Fitting a minibinder to the sheet of a DUF503 protein

A flat, greasy surface with charged borders asks two things of a binder: close nonpolar packing in the middle and well-placed polar partners at the edges. The site studied here, on a DUF503 domain-containing protein, posed this problem, with largely hydrophobic strands flanked by basic helix residues and an acidic loop. Nothing was tested at the bench, and all structures and effects on binding are a model's predictions.

Target sequence: MALARMIVELRIPEAHSLKDRRQVVRSLKDRLRHGFNVSVAELDEAVLWQSATIGLVAISRSRDYLRGEMEIVEQAVTRMTDELGAVIEDCWWEFIEADANPDTGANPDTDPDTADQA

Starting 70-residue minibinder: SEDKDNYLVALAFAYAVAGNGRMLRKVLEEEFSSESLFDDAIELLKKFDSPWAKRGLEILREKREKFRRQ

Here is the predicted structure of the unmutated complex.
Amino acid sequence: MALARMIVELRIPEAHSLKDRRQVVRSLKDRLRHGFNVSVAELDEAVLWQSATIGLVAISRSRDYLRGEMEIVEQAVTRMTDELGAVIEDCWWEFIEADANPDTGANPDTDPDTADQA
Amino acid sequence: SEDKDNYLVALAFAYAVAGNGRMLRKVLEEEFSSESLFDDAIELLKKFDSPWAKRGLEILREKREKFRRQ
């Protein structure tokens, strides 16, 4: 099982009220939920109604399958934002990975070569 | 909102499954908007037998107790 998250930062240049912004954000979230098995939310409510940050979490059978899905989601986000009159300022995703230095008693702040192993 | 709450639970679940305790703690530091969200997050994390899930449960239970006292 593989997991990923995606962040989409939007500008909504034609939004002139919180209502205008809300309509765009809600529509995007609804389309993503309908088209994909993702948990999606608006992460920050901007003071300015011309920007929004959307986050989603996805789960898939395998890492390769999830990579393909995230690429499809990116393409879908691009199309959906264009149809809604929004502009993508940034869109990125990453696999959700284990900690690089798990709490196993190892010293995570030291160079591996400095460990004195008898 | 309910959407953000559900997203945060899903994200916490993902970090717990992946074994990413550092990011799990960051997610659990967000302010939850209702008592029922604590209950939902606790029930989800109970399904995992990992050190980070156990740690997350301790944090959630403490925050729920604090939330109840307000």

The binder began with its first helix laid across the target's strands and the following turn beside the acidic loop. Each round made substitutions in the template, meaning the best design so far, and was judged against it.

The first round put asparagine in place of the binder's Asp3, which formed salt bridges from the first helix to the target's Lys29 and Arg33. Predicted affinity was lower, and the variant could not be placed reliably on the target. Asparagine keeps the shape of aspartate without its charge, suggesting that the charge mattered.

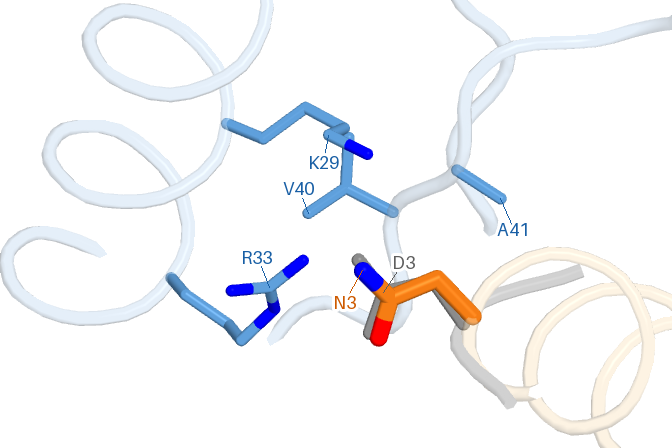
Asparagine (orange) in place of the binder's Asp3 (gray), with the target's Lys29, Arg33, Val40 and Ala41 in blue. Here and below, any dashes link polar atoms that lie close in one sampled model; the text counts only contacts that most of the models share.

Next came proline in place of Ala18, which touched the target's Ile96 from the end of the first helix. The variant scored far below the template, and its binding mode was uncertain. Proline lacks an amide hydrogen and restricts the backbone, so it may have distorted this closely fitted helix end.

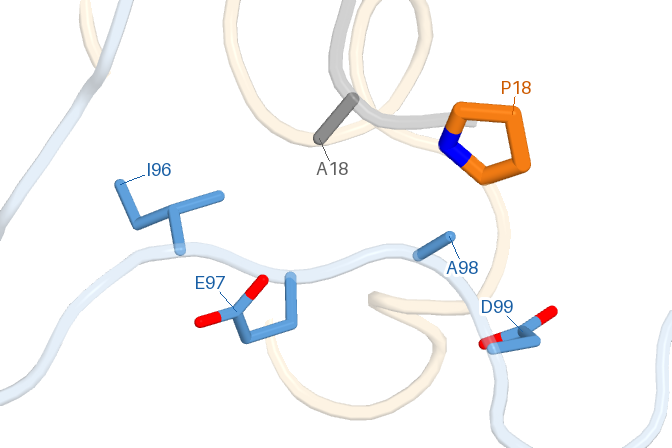
Proline in place of Ala18, laid onto the template's pose, near the target's Ile96 to Asp99.

The third round tried leucine in place of Asn20, a loop residue that hydrogen-bonded to the backbone of the target's Glu97 and rested against Ala98 and Asp99. The predicted effect was strongly negative. No dependable complex emerged, plausibly because leucine, though similar in size, has no side-chain group for hydrogen bonding.

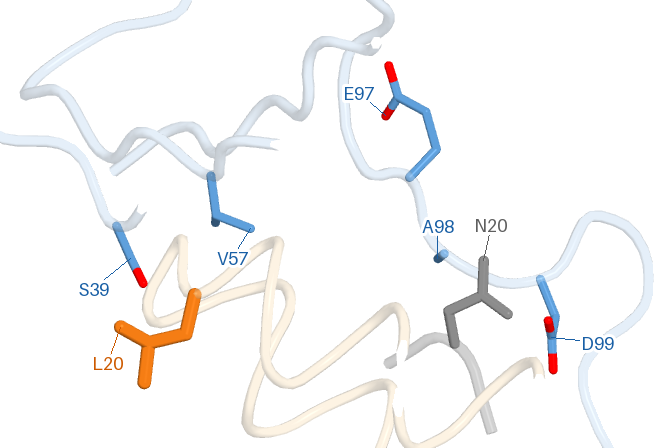
Leucine in place of Asn20, laid onto the template's pose, beside the target's Glu97, Ala98 and Asp99.

The fourth round combined leucine in place of Tyr7 with glutamate in place of Arg22. The tyrosine, on the first helix, covered the target's Ala41, Leu43, Gly55, Leu56 and Val57, while the arginine, on the second, made a backbone hydrogen bond to its Asp99. Predicted affinity was lower, and the new contacts were unresolved. Reduced coverage of the sheet or an added negative charge near the acidic loop could each have contributed.

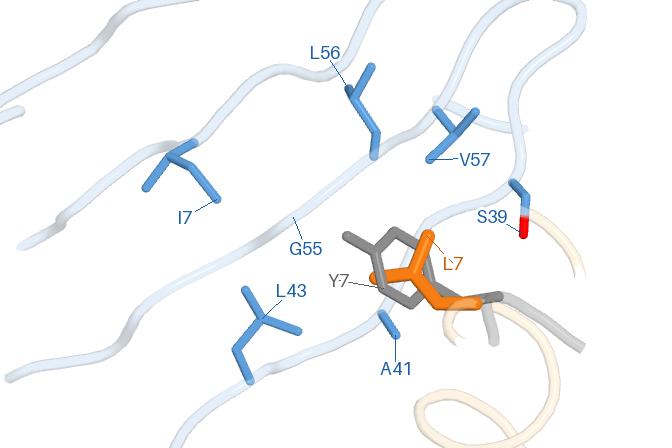
Leucine in place of Tyr7, with target residues including Ala41, Leu43 and Val57.

Tryptophan in place of Ala14 was then paired with isoleucine in place of Tyr15. Both original residues met the target's Ile96 from the first helix, and the alanine also touched its Leu3. The pair scored far below the template and had no well-defined position on the target. Crowding by tryptophan seemed likely, although losing the tyrosine may also have mattered.

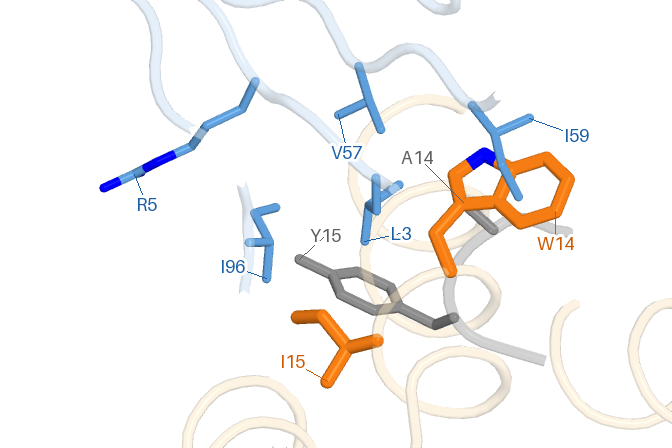
Tryptophan in place of Ala14 and isoleucine in place of Tyr15, near the target's Leu3, Val57 and Ile96.

The sixth round changed that alanine alone, putting isoleucine in place of Ala14 opposite the target's Leu3 and Ile96. Predicted affinity was much lower, with no trustworthy bound arrangement. Isoleucine suits such neighbors chemically, so the probable difficulty was bulk where the helix lay close to the sheet.

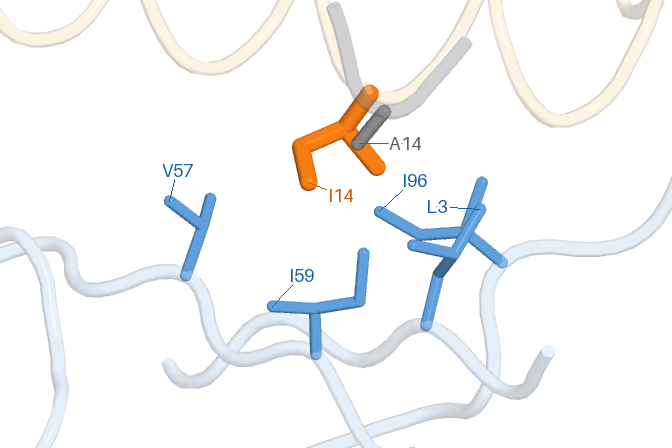
Isoleucine in place of Ala14, among the target's Leu3, Val57, Ile59 and Ile96.

Valine in place of Asp3, the partner of the target's Lys29 and Arg33, came next, together with phenylalanine in place of Tyr7, which lay over the strands. The predicted effect was strongly negative, and the interface could not be modelled with confidence. A charge and a hydroxyl had been removed at once, so their costs could not be separated.

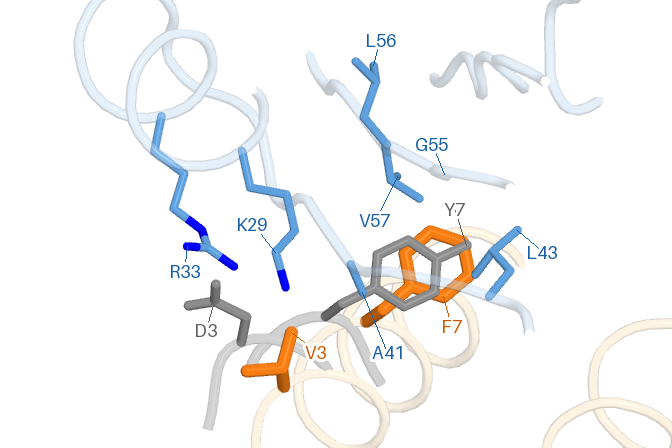
Valine in place of Asp3 and phenylalanine in place of Tyr7, with the target's Lys29, Arg33, Ala41 and Leu43.

The eighth round put proline in place of the salt-bridging Asp3. This scored below the template and left the binder's placement in doubt. Proline is often tolerated at the start of a helix, so the simplest reading was again the loss of an acidic partner for the target's Lys29 and Arg33.

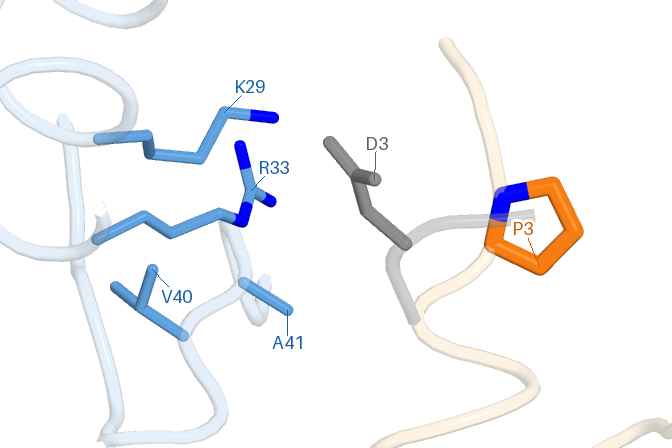
Proline in place of Asp3, laid onto the template's pose, near the target's Lys29 and Arg33.

The ninth round altered both ends of the first helix, with isoleucine in place of Asp3, opposite the target's basic pair, and tryptophan in place of Ala18, opposite its Ile96. The combination was predicted to be very harmful and gave no reliable complex. It fared worse than the single substitutions at Asp3, hinting at an additional cost from the bulky tryptophan.

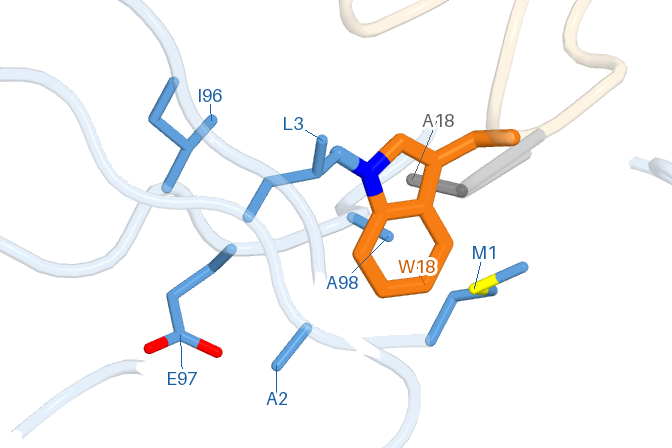
Tryptophan in place of Ala18, with target residues including Met1, Leu3 and Ile96.

With the starting design still the template, the tenth round introduced valine in place of Leu45 and glutamate in place of Lys46. Neither of these third-helix residues had a persistent contact with the target. The variant scored far above the template and replaced it, carrying both substitutions forward.

The new side chains made no lasting contact either, but the binder shifted. Its Ala10 now met the target's Val57, its Phe48 reached Met1, and its Ala18 formed a backbone-to-backbone hydrogen bond with Ala98, while its Ala14 lost touch with Ile96. Altered packing or charge within the binder may have reseated it, though the contacts did not reveal how, or which substitution was responsible.

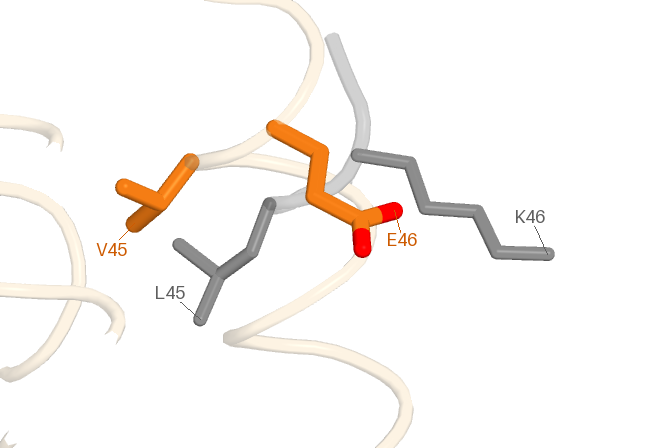
Valine in place of Leu45 and glutamate in place of Lys46, with no target residue near enough to draw.

The eleventh round tried two loop substitutions, tyrosine in place of Gly19 and glutamate in place of Pro51. The glycine shared a backbone hydrogen bond with the target's Asp99, whereas the proline had no regular target partner. Predicted affinity was lower. Tyr19 kept the bond, Glu51 stayed unengaged, and the binder's Tyr7 gained a backbone hydrogen bond to the target's Ser39, so the contacts did not explain the decline.

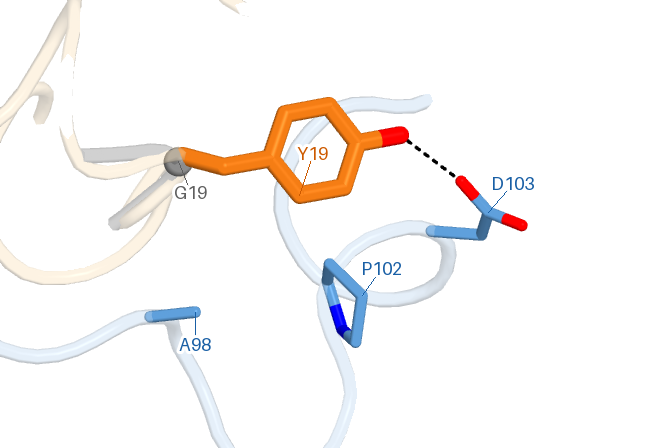
Tyrosine in place of Gly19, with the template laid onto the new pose, near the target's Ala98, Pro102 and Asp103.

Tryptophan in place of Leu11, which met the target's Val57 from the first helix, was next combined with lysine in place of Asn20, the partner of the target's Glu97 backbone. The predicted effect was strongly negative, and no clear binding mode remained. Any attraction between lysine and the acidic loop was apparently outweighed by crowding at the sheet, loss of the asparagine's bond, or both.

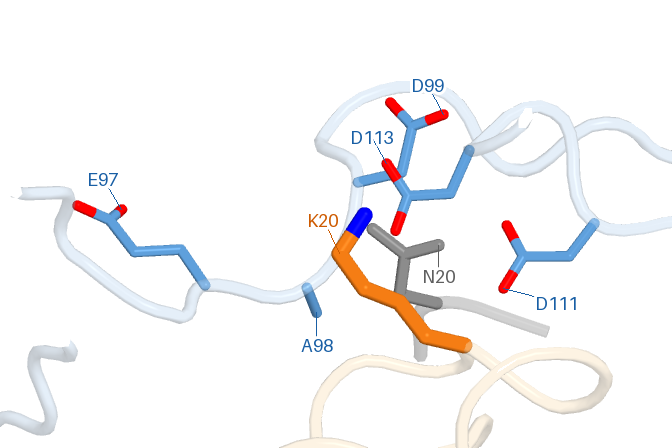
Lysine in place of Asn20, with target residues including Glu97, Ala98 and Asp99.

The thirteenth round revisited leucine in place of Asn20 at the acidic loop, adding alanine in place of Phe48, a loop residue lying against the target's Met1. Predicted affinity was much lower. Leu20 only grazed the target's Ile96 and Glu97, and Ala48 held no contact. The binder moved, bringing Phe13 onto the target's Met1 and Ala14 onto Ile96, but Ala18 left Ile96 and the backbone bonds of Ala18 and Gly19 disappeared. This was consistent with Asn20 holding the turn in position, although the second substitution clouded the inference.

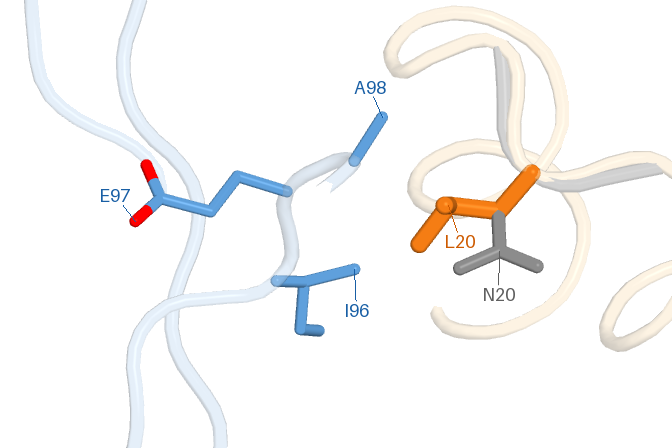
Leucine in place of Asn20, with the template laid onto the new pose, beside the target's Ile96, Glu97 and Ala98.

Two first-helix side chains were then enlarged, with valine in place of Ala10 and leucine in place of Ala18. The former alanine touched the target's Val57, and the latter met its Ile96 and bonded to the Ala98 backbone. The variant scored far below the template. Valine additionally reached the target's Ser39 and leucine its Leu3, but the binder shifted, losing the packing of Leu11 and Val17 and the backbone bonds at positions 18 and 19. The larger residues probably propped the helix away from its other contacts.

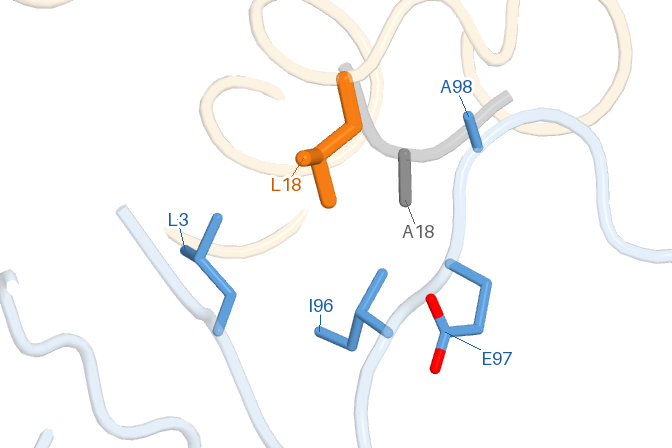
Leucine in place of Ala18, with the target's Leu3, Ile96, Glu97 and Ala98.

The fifteenth round put asparagine in place of Tyr7, whose ring spanned the target's Ala41, Leu43 and Gly55 to Val57. This was predicted to be very harmful, and the binder found no convincing position. A short polar side chain presumably could not cover so broad a nonpolar patch.

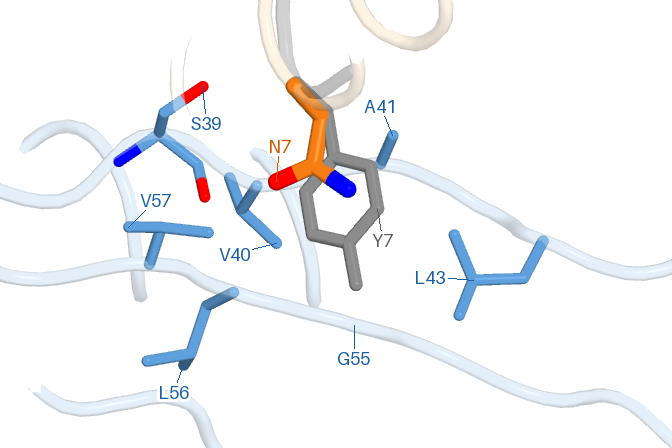
Asparagine in place of Tyr7, laid onto the template's pose, over the target's Ala41, Leu43 and Val57.

Valine in place of Leu11 and leucine in place of Val17 followed, at first-helix positions touching the target's Val57 and Leu3 respectively. Predicted affinity was much lower, and the resulting contacts were uncertain. Because the exchange preserved the binder's composition, it suggested that shape at one or both positions mattered beyond overall hydrophobicity.

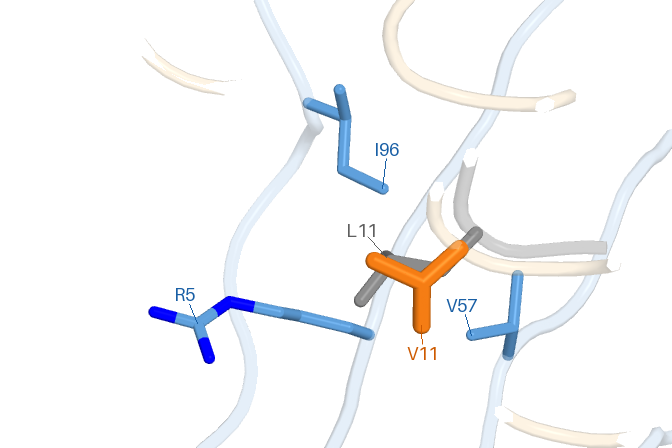
Valine in place of Leu11, near the target's Arg5, Val57 and Ile96.

The seventeenth round paired glutamate in place of Asn20, which bonded to the target's Glu97 backbone, with glycine in place of Arg55, a fourth-helix residue then without a stable target contact. The predicted effect was strongly negative. Glu20 touched Glu97 without the hydrogen bond, Gly55 was unengaged, and the displaced binder lost the backbone bonds from Gly19, Gly21 and Arg22 to the target's Asp99. Repulsion from the acidic loop was plausible, but glycine may also have loosened its helix.

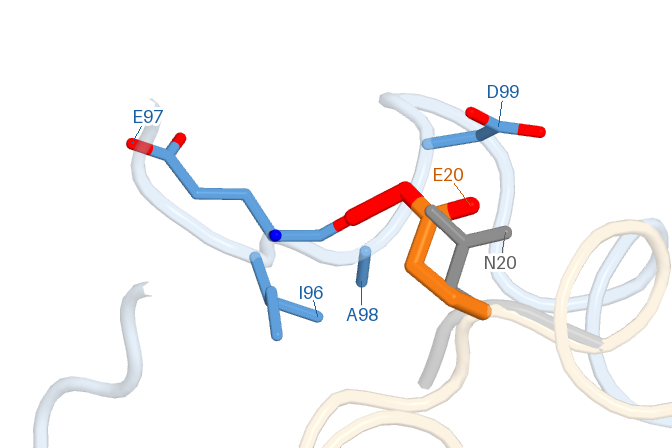
Glutamate in place of Asn20, with the template laid onto the new pose, beside the target's Ile96 to Asp99.

Glutamate in place of Phe48, the loop residue against the target's Met1, was tried next. Predicted affinity was higher, and the variant became the template. Glu48 only brushed Met1, and the binder's Asn20 lost its contact with Ala98, but its Arg25 gained a salt bridge to the target's Asp103. The aromatic contact therefore seemed dispensable, and the benefit may have come indirectly through the new charge pair.

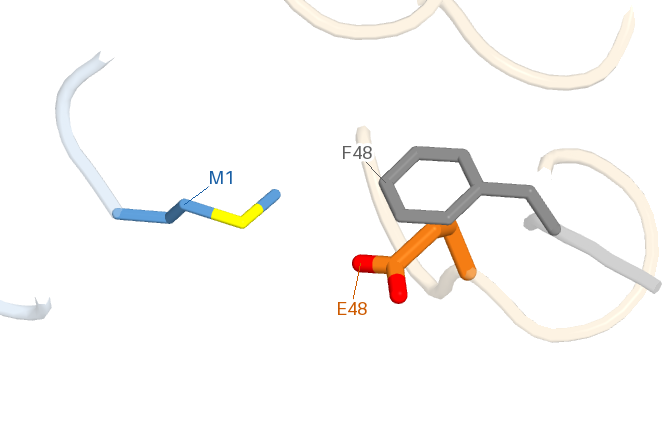
Glutamate in place of Phe48, with the target's Met1.

The nineteenth round combined phenylalanine in place of Tyr7, over the target's patch around Ala41 and Val57, with leucine in place of Phe13, which reached its Met1, Leu3 and Ile59 from the first helix. The variant scored far below the template and could not be positioned with confidence. The missing hydroxyl or the lost ring at position 13 could have been responsible, since neither was tested alone.

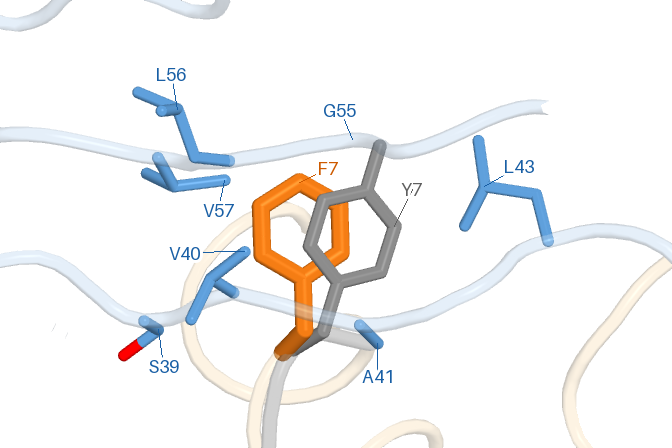
Phenylalanine in place of Tyr7, laid onto the template's pose, with the target's Ala41, Leu43, Gly55 and Val57.

The best design was that of the eighteenth round, with valine in place of Leu45 and glutamate in place of both Lys46 and Phe48. Its predicted affinity was much higher than that of the starting design, and its interface was modelled with confidence.

Final sequence: SEDKDNYLVALAFAYAVAGNGRMLRKVLEEEFSSESLFDDAIELVEKEDSPWAKRGLEILREKREKFRRQ

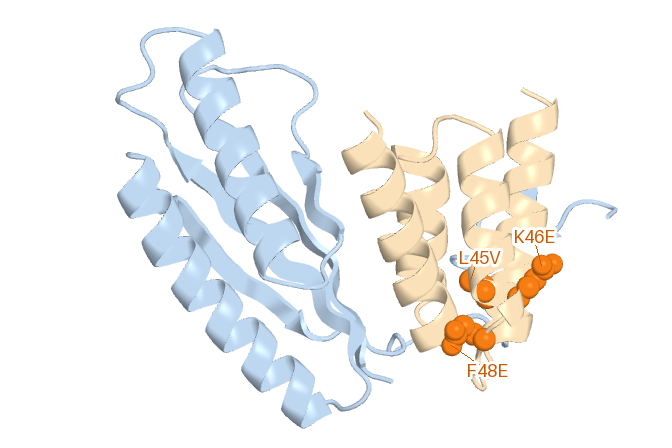
The whole final complex, with the target in pale blue, the binder in pale orange and side chains that differ from the start as orange spheres.

Against this target, the predictions favored a closely fitted first helix. It needed an acid at position 3 for the target's Lys29 and Arg33, tyrosine at 7 across the strands, and small residues at 14 and probably 10 and 18. Leu11, Phe13, Tyr15 and Val17 completed the binder's nonpolar face, although each was varied only alongside another substitution. At the target's acidic loop, the preferred arrangement was asparagine at binder position 20, backbone hydrogen bonds from positions 18, 19, 21 and 22, and arginines at 25 and 55 reaching the target's Asp103.

The predictions disfavored removing the charge at position 3, shrinking Tyr7, replacing Asn20, or introducing bulk or proline at the alanines facing the target, even where this added local contacts. They favored keeping that central face intact and making changes in the third helix and the loop after it, where the only predicted gains arose.